The target is the probable transcription termination protein NusA from the TACK group, or a domain of it: MPDKITWSTQELELLSLFQRVSGVTARDCVIDNKMNRVIFLVNPNEIGLAIGRKGSCVRALENIIKKPVEIVAYSEDPVQLIKNVLNPKYISEVRLSERADGSKIAIVVLVSPRFQGAVVGLGGKHAEKARLLVRRYFDIADVRIVAQT

The starting design is a 74-residue minibinder: MELTREQAKELIREYVSSDISAEDMDEFAEIMVNRVNDAAAGFDLSDEELEDVREYYKRYFLRDLKELLEKLQQ

Predicted complex (target, then binder):
């Protein structure tokens, strides 16, 4: 985890609100203005608590924040974080690779092209979430989703 | 419990639009079923927690699809 994450006043207020509503202390909060959502990173064993009975915690947060709220299981391993975002059931492997310019990318290999829609998400929302998070926590510039190689 | 393809189609017709081609409906329902039923894959959740997660993902998918289709008509 990068030691350089610094929270704005808005992010601190969102983290405080999240704890008060869900009882869970999120590890991080990411405001995604491009896709109009707020993403909370929690420990994997706290996903159910963060969502709440029938989604009650998420609904309460959305009512106060006035934006969609998403919960992501955090991982110190970028491969596992990508799987947590994109759903590991449909992923054959995640390869970390380096471009000619020295930047790192993640290549997500699907078990079948038929699952591309479910993995990428409507409007590419899940793929963009993965890109946003790996850029934030790891030195990984892009996430590319491919069917079998 | 698990969401079926027919249940997904019913939810999409009711919440999003009844004016969706059969081909598009089949695709959206398949995406929904896969996303909802496997939303907690790899996590050790109780049956009750799993039900809560699935209910959340159903609602979230329907909202996302409605928003997407509205944007495509602008």
């Amino acid at each position: 985890m990068p030691d350089k994450i610094t929270w704005s006043t808005q992010e601190l207020e969102l983290l405080s609100l999240f704890q008060r509503v869900s009882g869970v202390t999120a590890r991080d909060c990411v405001i995604d203005n491009k896709m109009n959502r707020v993403i909370f990173l929690v420990n994997p064993n706290e996903i159910g608590l963060a969502i709440g009975r029938k989604g009650s915690c998420v609904r309460a947060l959305e009512n106060i924040i006035k934006k969609p709220v998403e919960i992501v299981a955090y991982s110190e391993d970028p491969v596992q974080l990508i799987k947590n975002v994109l759903n590991p059931k449909y992923i054959s492997e995640v390869r970390l690779s380096e471009r000619a310019d020295g930047s790192k990318i993640a290549i997500v290999v699907l078990v079948s092209p038929r699952f591309q829609g479910a993995v990428v998400g409507l409007g590419g929302k899940h793929a963009e979430k993965a890109r946003l998070l790996v850029r934030r926590y790891f030195d990984i510039a892009d996430v590319r989703i491919v069917a079998q190689t | 419990m698990e969401l079926t393809r027919e249940q997904a189609k019913e939810l999409i017709r009711e919440y999003v639009s009844s004016d969706i081609s059969a081909e598009d409906m089949d695709e959206f329902a398949e995406i929904m079923v896969n996303r909802v039923n496997d939303a907690a894959a790899g996590f050790d959740l109780s049956d009750e927690e799993l039900e809560d997660v699935r209910e959340y993902y159903k609602r979230y998918f329907l909202r996302d699809l409605k928003e997407l289709l509205e944007k495509l008509q602008q």

The binder's second helix lies along target N87, K89, Y90 and R114 to H126. Its third helix crosses target I51 to E70 and reaches L122 and K125. Every structure and outcome here is computed, not measured. Below, the residues being changed are the binder's, and the partners they touch are the target's.

The first trial makes Y60Q and L68Y, where Y60 hydrogen-bonds to E70 and L68 rests on L122. Is predicted binding tighter or looser than at the start?

Far tighter, and both changes carry forward. Q60 only grazes E70, H126 and K129, while Y68 covers both L122 and G123. A flat ring may suit the backbone that glycine leaves exposed, though either change could be responsible.

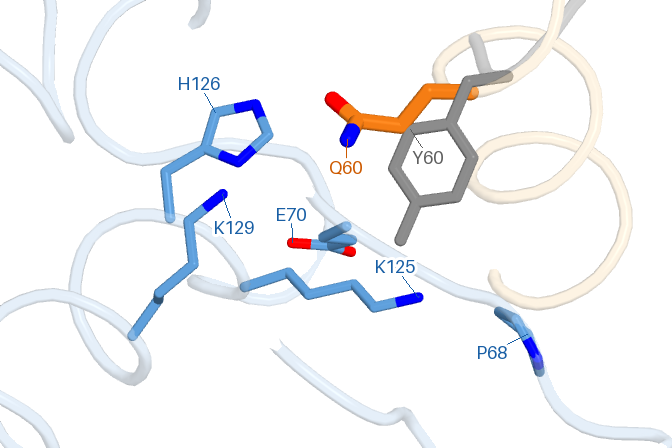
Y60Q near target E70, H126 and K129, with the old side chain gray, the new one orange and target residues blue. Only one of the repeated predictions is pictured each time, with dashes for its possible hydrogen bonds; the text goes by what most predictions agree on, which may be fewer bonds.

R35 hydrogen-bonds to H126 and the backbone of V85 and L86, close to the like charge of K129, while V53 touches I51. Is it true that R35M with V53I would impair recognition?

True: predicted recognition suffers greatly. M35 lies against A118 and H126 without those hydrogen bonds, and I53 reaches I47 as well as I51. Lost bonds or crowding at position 53 could be the cause.

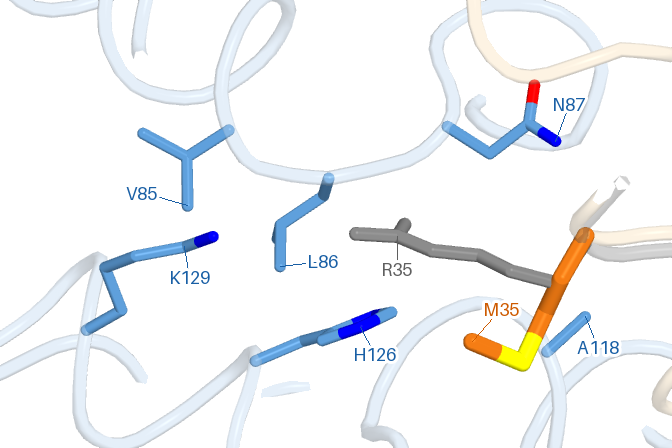
R35M with target V85, L86, A118 and H126.

Binder R59 lies against target R59 and forms a salt bridge with E62, and L65 touches L122. In the model, do R59Q and L65I tighten or loosen the complex?

They loosen it greatly. I65 still meets L122, but Q59 finds no lasting partner, and binder D52 loses its salt bridge to R53. A shorter, neutral side chain probably cannot replace arginine beside E62.

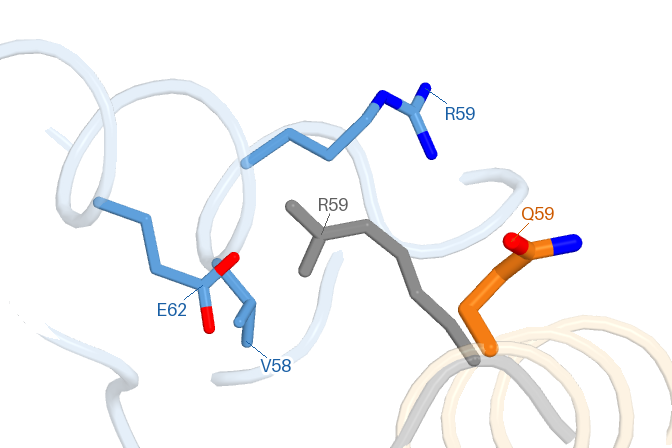
R59Q with target V58, R59 and E62.

F43 sits in a loop against P44, A73 and N84, and E48 pairs with R53. Should F43H with E48S bind worse than the best design so far?

No, it is predicted to bind about as well, and is not kept. H43 merely brushes A73 and S48 has no regular contact, while binder E49 gains G48. The lost contacts may be peripheral, or offset by that gain.

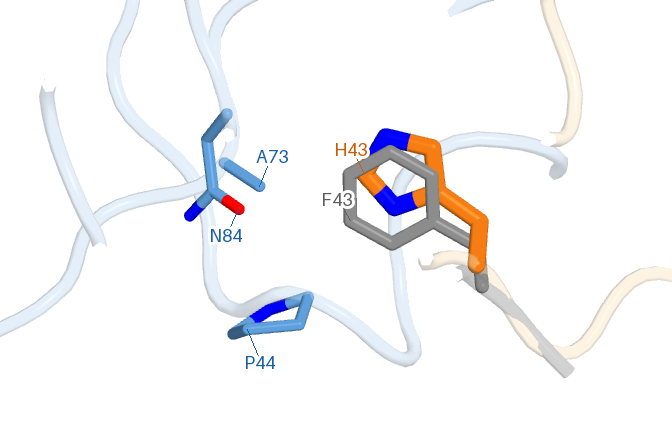
F43H with target P44, A73 and N84.

E30 forms a salt bridge with R114, and R35 bonds to V85, L86 and H126. Is predicted binding tighter or looser with E30A and R35A?

Far looser. Neither alanine keeps hold of the target, and binder N34 loses F115. Stripping both side chains probably leaves this part of the second helix poorly anchored.

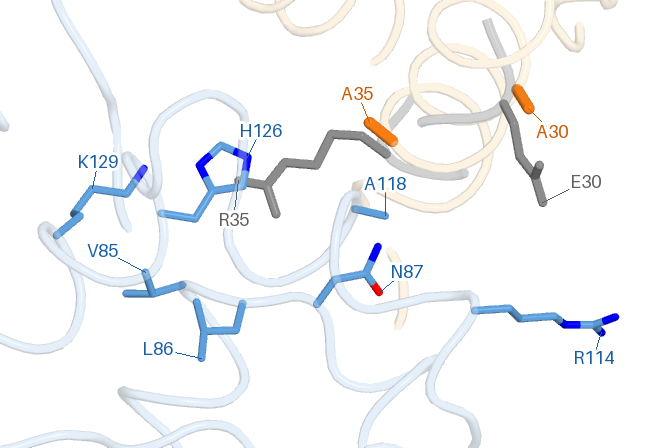
R35A and E30A with target V85, L86, R114 and H126.

The next trial makes R35F and V53A, replacing the arginine bonded to V85, L86 and H126 and the valine against I51. Would that impair recognition?

No, predicted recognition improves, and both changes carry forward. F35 rests on H126, A53 hardly reaches I51, and binder E49, D52 and Q60 gain contact with G48, K54 and E70. The arginine's hydrogen bonds are therefore dispensable in this pairing. A ring may suit H126 better than methionine or alanine, or a smaller residue 53 may let the third helix settle closer.

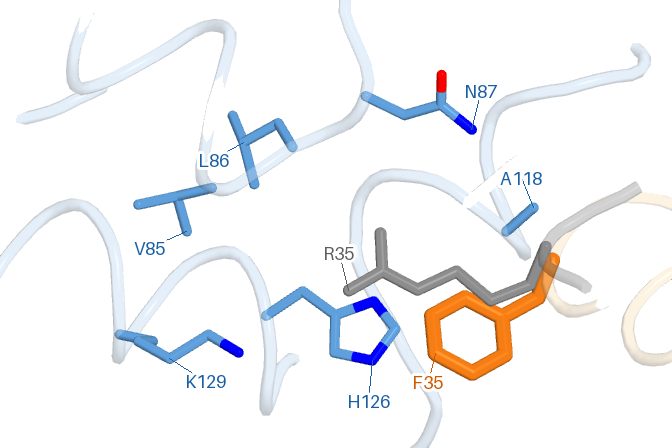
R35F with target V85, L86, H126 and K129.

A41 touches K89, F43 lies on A73 and N84, and A53 skims I51. Do A41G, F43E and A53S tighten or loosen the modelled complex?

They loosen it. G41 and E43 make no lasting contact, S53 still skims I51, and binder E49 loses G48. Shedding nonpolar surface may be the cost, and glycine can also destabilize a helix.

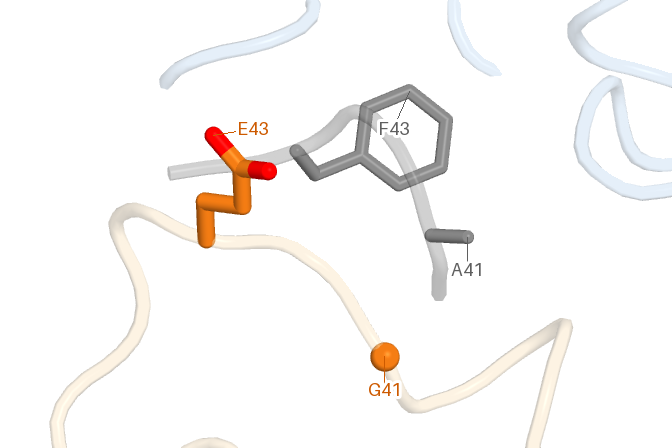
F43E and A41G, with the old binder laid onto the new pose and no target residue close enough to draw.

Binder R59 pairs with E62, and F61 leans on L122. Should R59E with F61T bind worse than the best design so far?

Yes, the prediction is worse. E59 forms a salt bridge with target R59 instead, binder F43 gains I47, and T61 scarcely reaches L122. The new charge pair apparently cannot make up for losing both the E62 bridge and the ring.

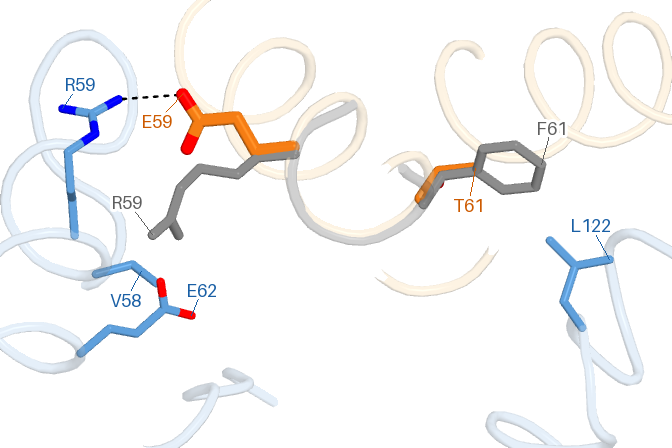
R59E and F61T with target R59, E62 and L122.

E30 pairs with R114, while D38 pairs with K89 and hydrogen-bonds to Y90 and, through a backbone bond, N87. Do E30K and D38P make predicted binding tighter or looser?

Neither; it is about the same, and the pair is not kept. K30 only brushes R114, while P38 retains the N87 bond and nestles against N87, K89 and Y90. Both salt bridges seem expendable, which hints that R35A mattered more than E30A earlier.

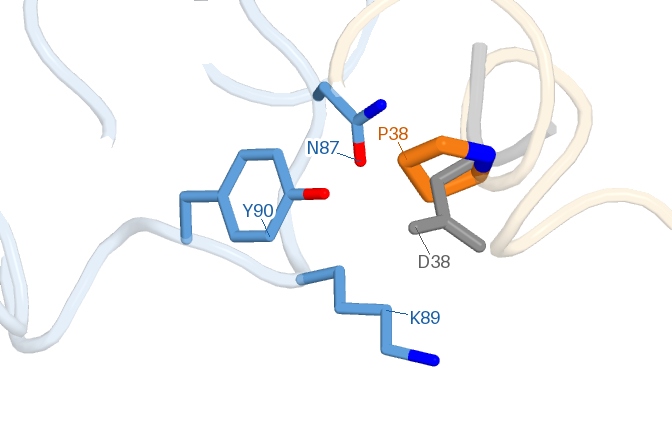
D38P with target N87, K89 and Y90.

E55 lies along K54, and F61 against L122. Is it true that E55N with F61L would impair recognition?

True, and the predicted loss is large. N55 lets go of K54, and L61 only grazes L122 and H126, although binder Q60 gains a hydrogen bond to E70. Both replacements may be too short to cover their partners.

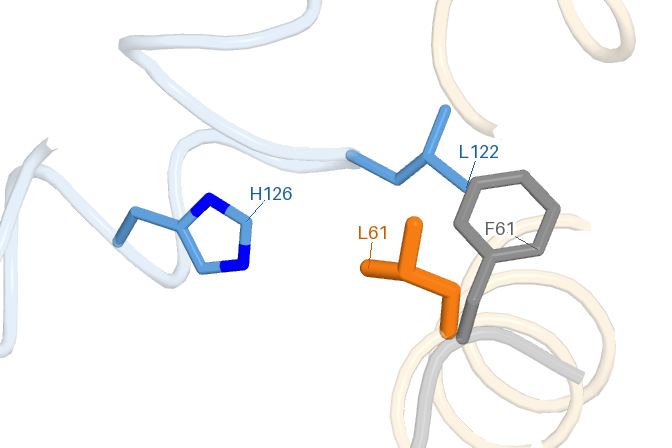
F61L with target L122 and H126.

D38 engages N87, K89 and Y90, G42 just reaches P88, and E48 pairs with R53. In the model, do D38G, G42S and E48K tighten or loosen the complex?

They tighten it, and all three carry forward. G38 keeps only the backbone bond to N87, and K48 has no regular partner. S42 hydrogen-bonds to N87 and sits against P88, while binder F35 gains A118 and F43 trades N84 for I47. A closer fit at the N87 loop plausibly outweighs the lost salt bridges, though no change is tested alone.

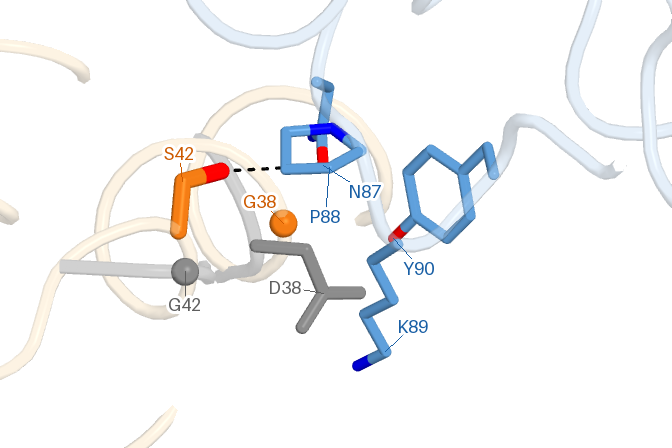
D38G and G42S with target N87, P88, K89 and Y90.

F43 touches I47 and A73, binder R59 pairs with E62, and Y68 covers L122 and G123. Should F43M, R59Y and Y68K bind worse than the best design so far?

Yes, they are expected to. M43 keeps only I47, and K68 only L122. Y59 still lies against target R59 but offers E62 a hydrogen bond in place of a salt bridge. Either the missing charge or the reduced coverage could explain it.

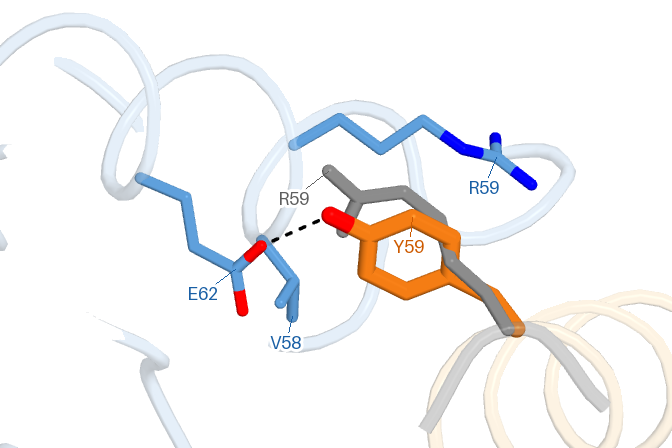
R59Y with target V58, R59 and E62.

With E55 along K54 and F61 on L122, is predicted binding tighter or looser after E55L and F61Y?

Neither; it holds about level, and the changes are not kept. L55 and Y61 retain the same partners. Set beside the asparagine, leucine and threonine results, this suggests that contact matters more than charge at 55, and that a ring suits 61.

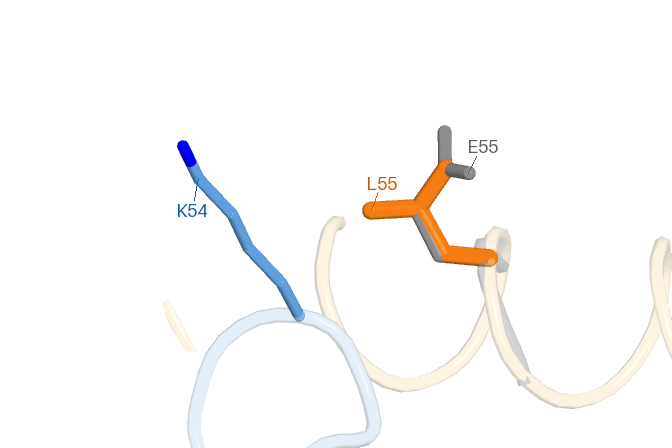
E55L with target K54.

D64 forms a salt bridge with K125, near the like charge of E70, and Y68 spans L122 and G123. Would D64S with Y68P impair recognition?

Yes, predicted recognition weakens. S64 only skims L122 and K125, and P68 hardly reaches L122. The bridge and the ring's coverage disappear together, and proline may also disturb the helix.

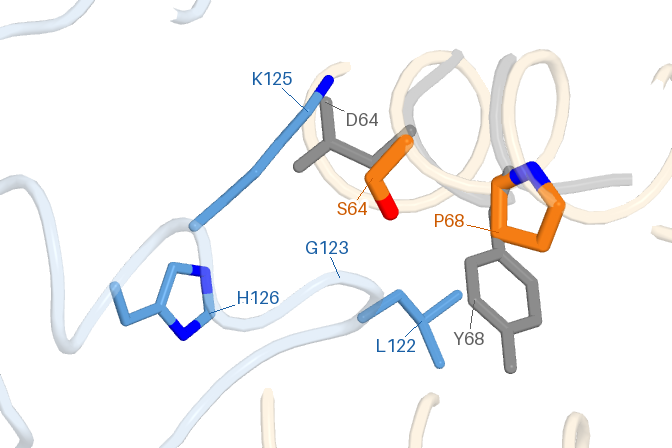
D64S and Y68P with target L122, G123 and K125.

A39 lightly touches N87, L45 brushes G48, and E49 rests on G48. Do A39V, L45S and E49D tighten or loosen the modelled complex?

They loosen it. V39 remains marginal, while S45 and D49 fall away from the target. Binder S42 loses its N87 hydrogen bond and F43 loses A73, so small changes here may shift the neighboring residues.

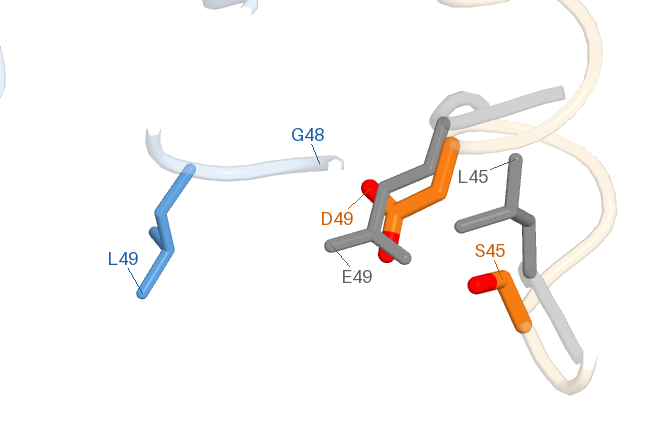
E49D and L45S with target G48 and L49.

I31 touches G117, while D52 lies along G52, R53 and K54 and hydrogen-bonds to the K54 backbone. Should I31N with D52Y bind worse than the best design so far?

Yes, the model has it binding worse. N31 still meets G117, and Y52 keeps G52 and R53 but loses K54. A small acid probably fits this basic loop better than a bulky ring, though the more polar residue 31 may contribute.

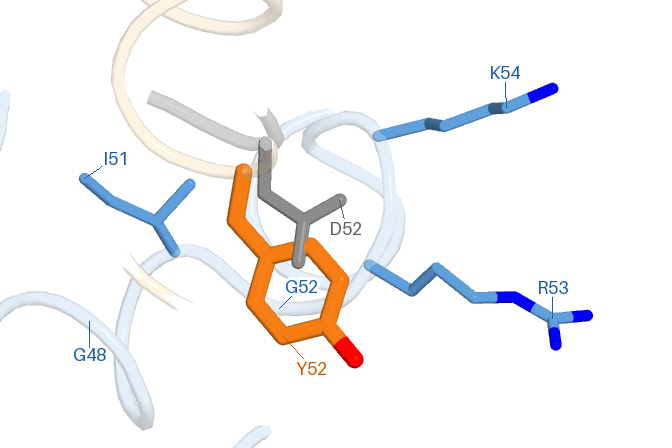
D52Y with target G52, R53 and K54.

The best design overall carries R35F, D38G, G42S, E48K, V53A, Y60Q and L68Y, and is predicted to bind far better than the start: MELTREQAKELIREYVSSDISAEDMDEFAEIMVNFVNGAAASFDLSDKELEDAREYYKRQFLRDLKEYLEKLQQ

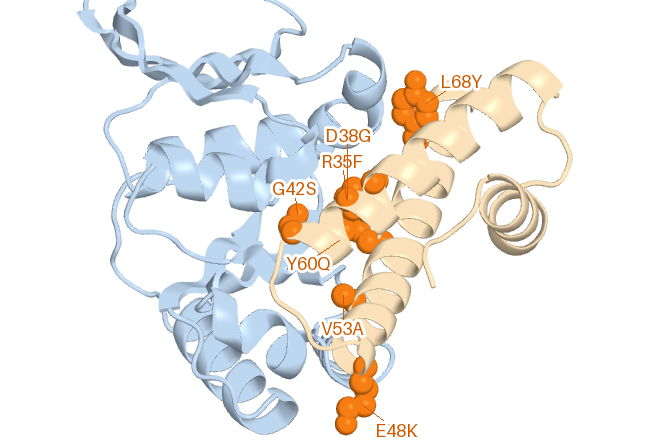
The final complex, with the target pale blue, the binder pale orange and side chains that differ from the start as orange spheres.

What does this target want from a binder? Since changes always come in groups, each preference is an inference. The predictions favor aromatic rings at binder 61 and 68 over target L122 and G123, and phenylalanine at 35 against A118 and H126, paired with alanine at 53. They favor arginine at 59 for E62, aspartate at 64 for K125, aspartate at 52 for the K54 backbone, and a side chain at 55 that reaches K54. At the N87 loop, they favor glycine at 38 together with serine at 42. Binder N34 against Y90 and Y56 against I51 and V58 also carry the modelled interface, but are never varied.

The salt bridges from binder 30, 38 and 48 appear optional. The predictions argue against removing the positive charge at 59, giving up the rings at 61 and 68, placing bulk at 52, or trimming the side chains that approach target G48.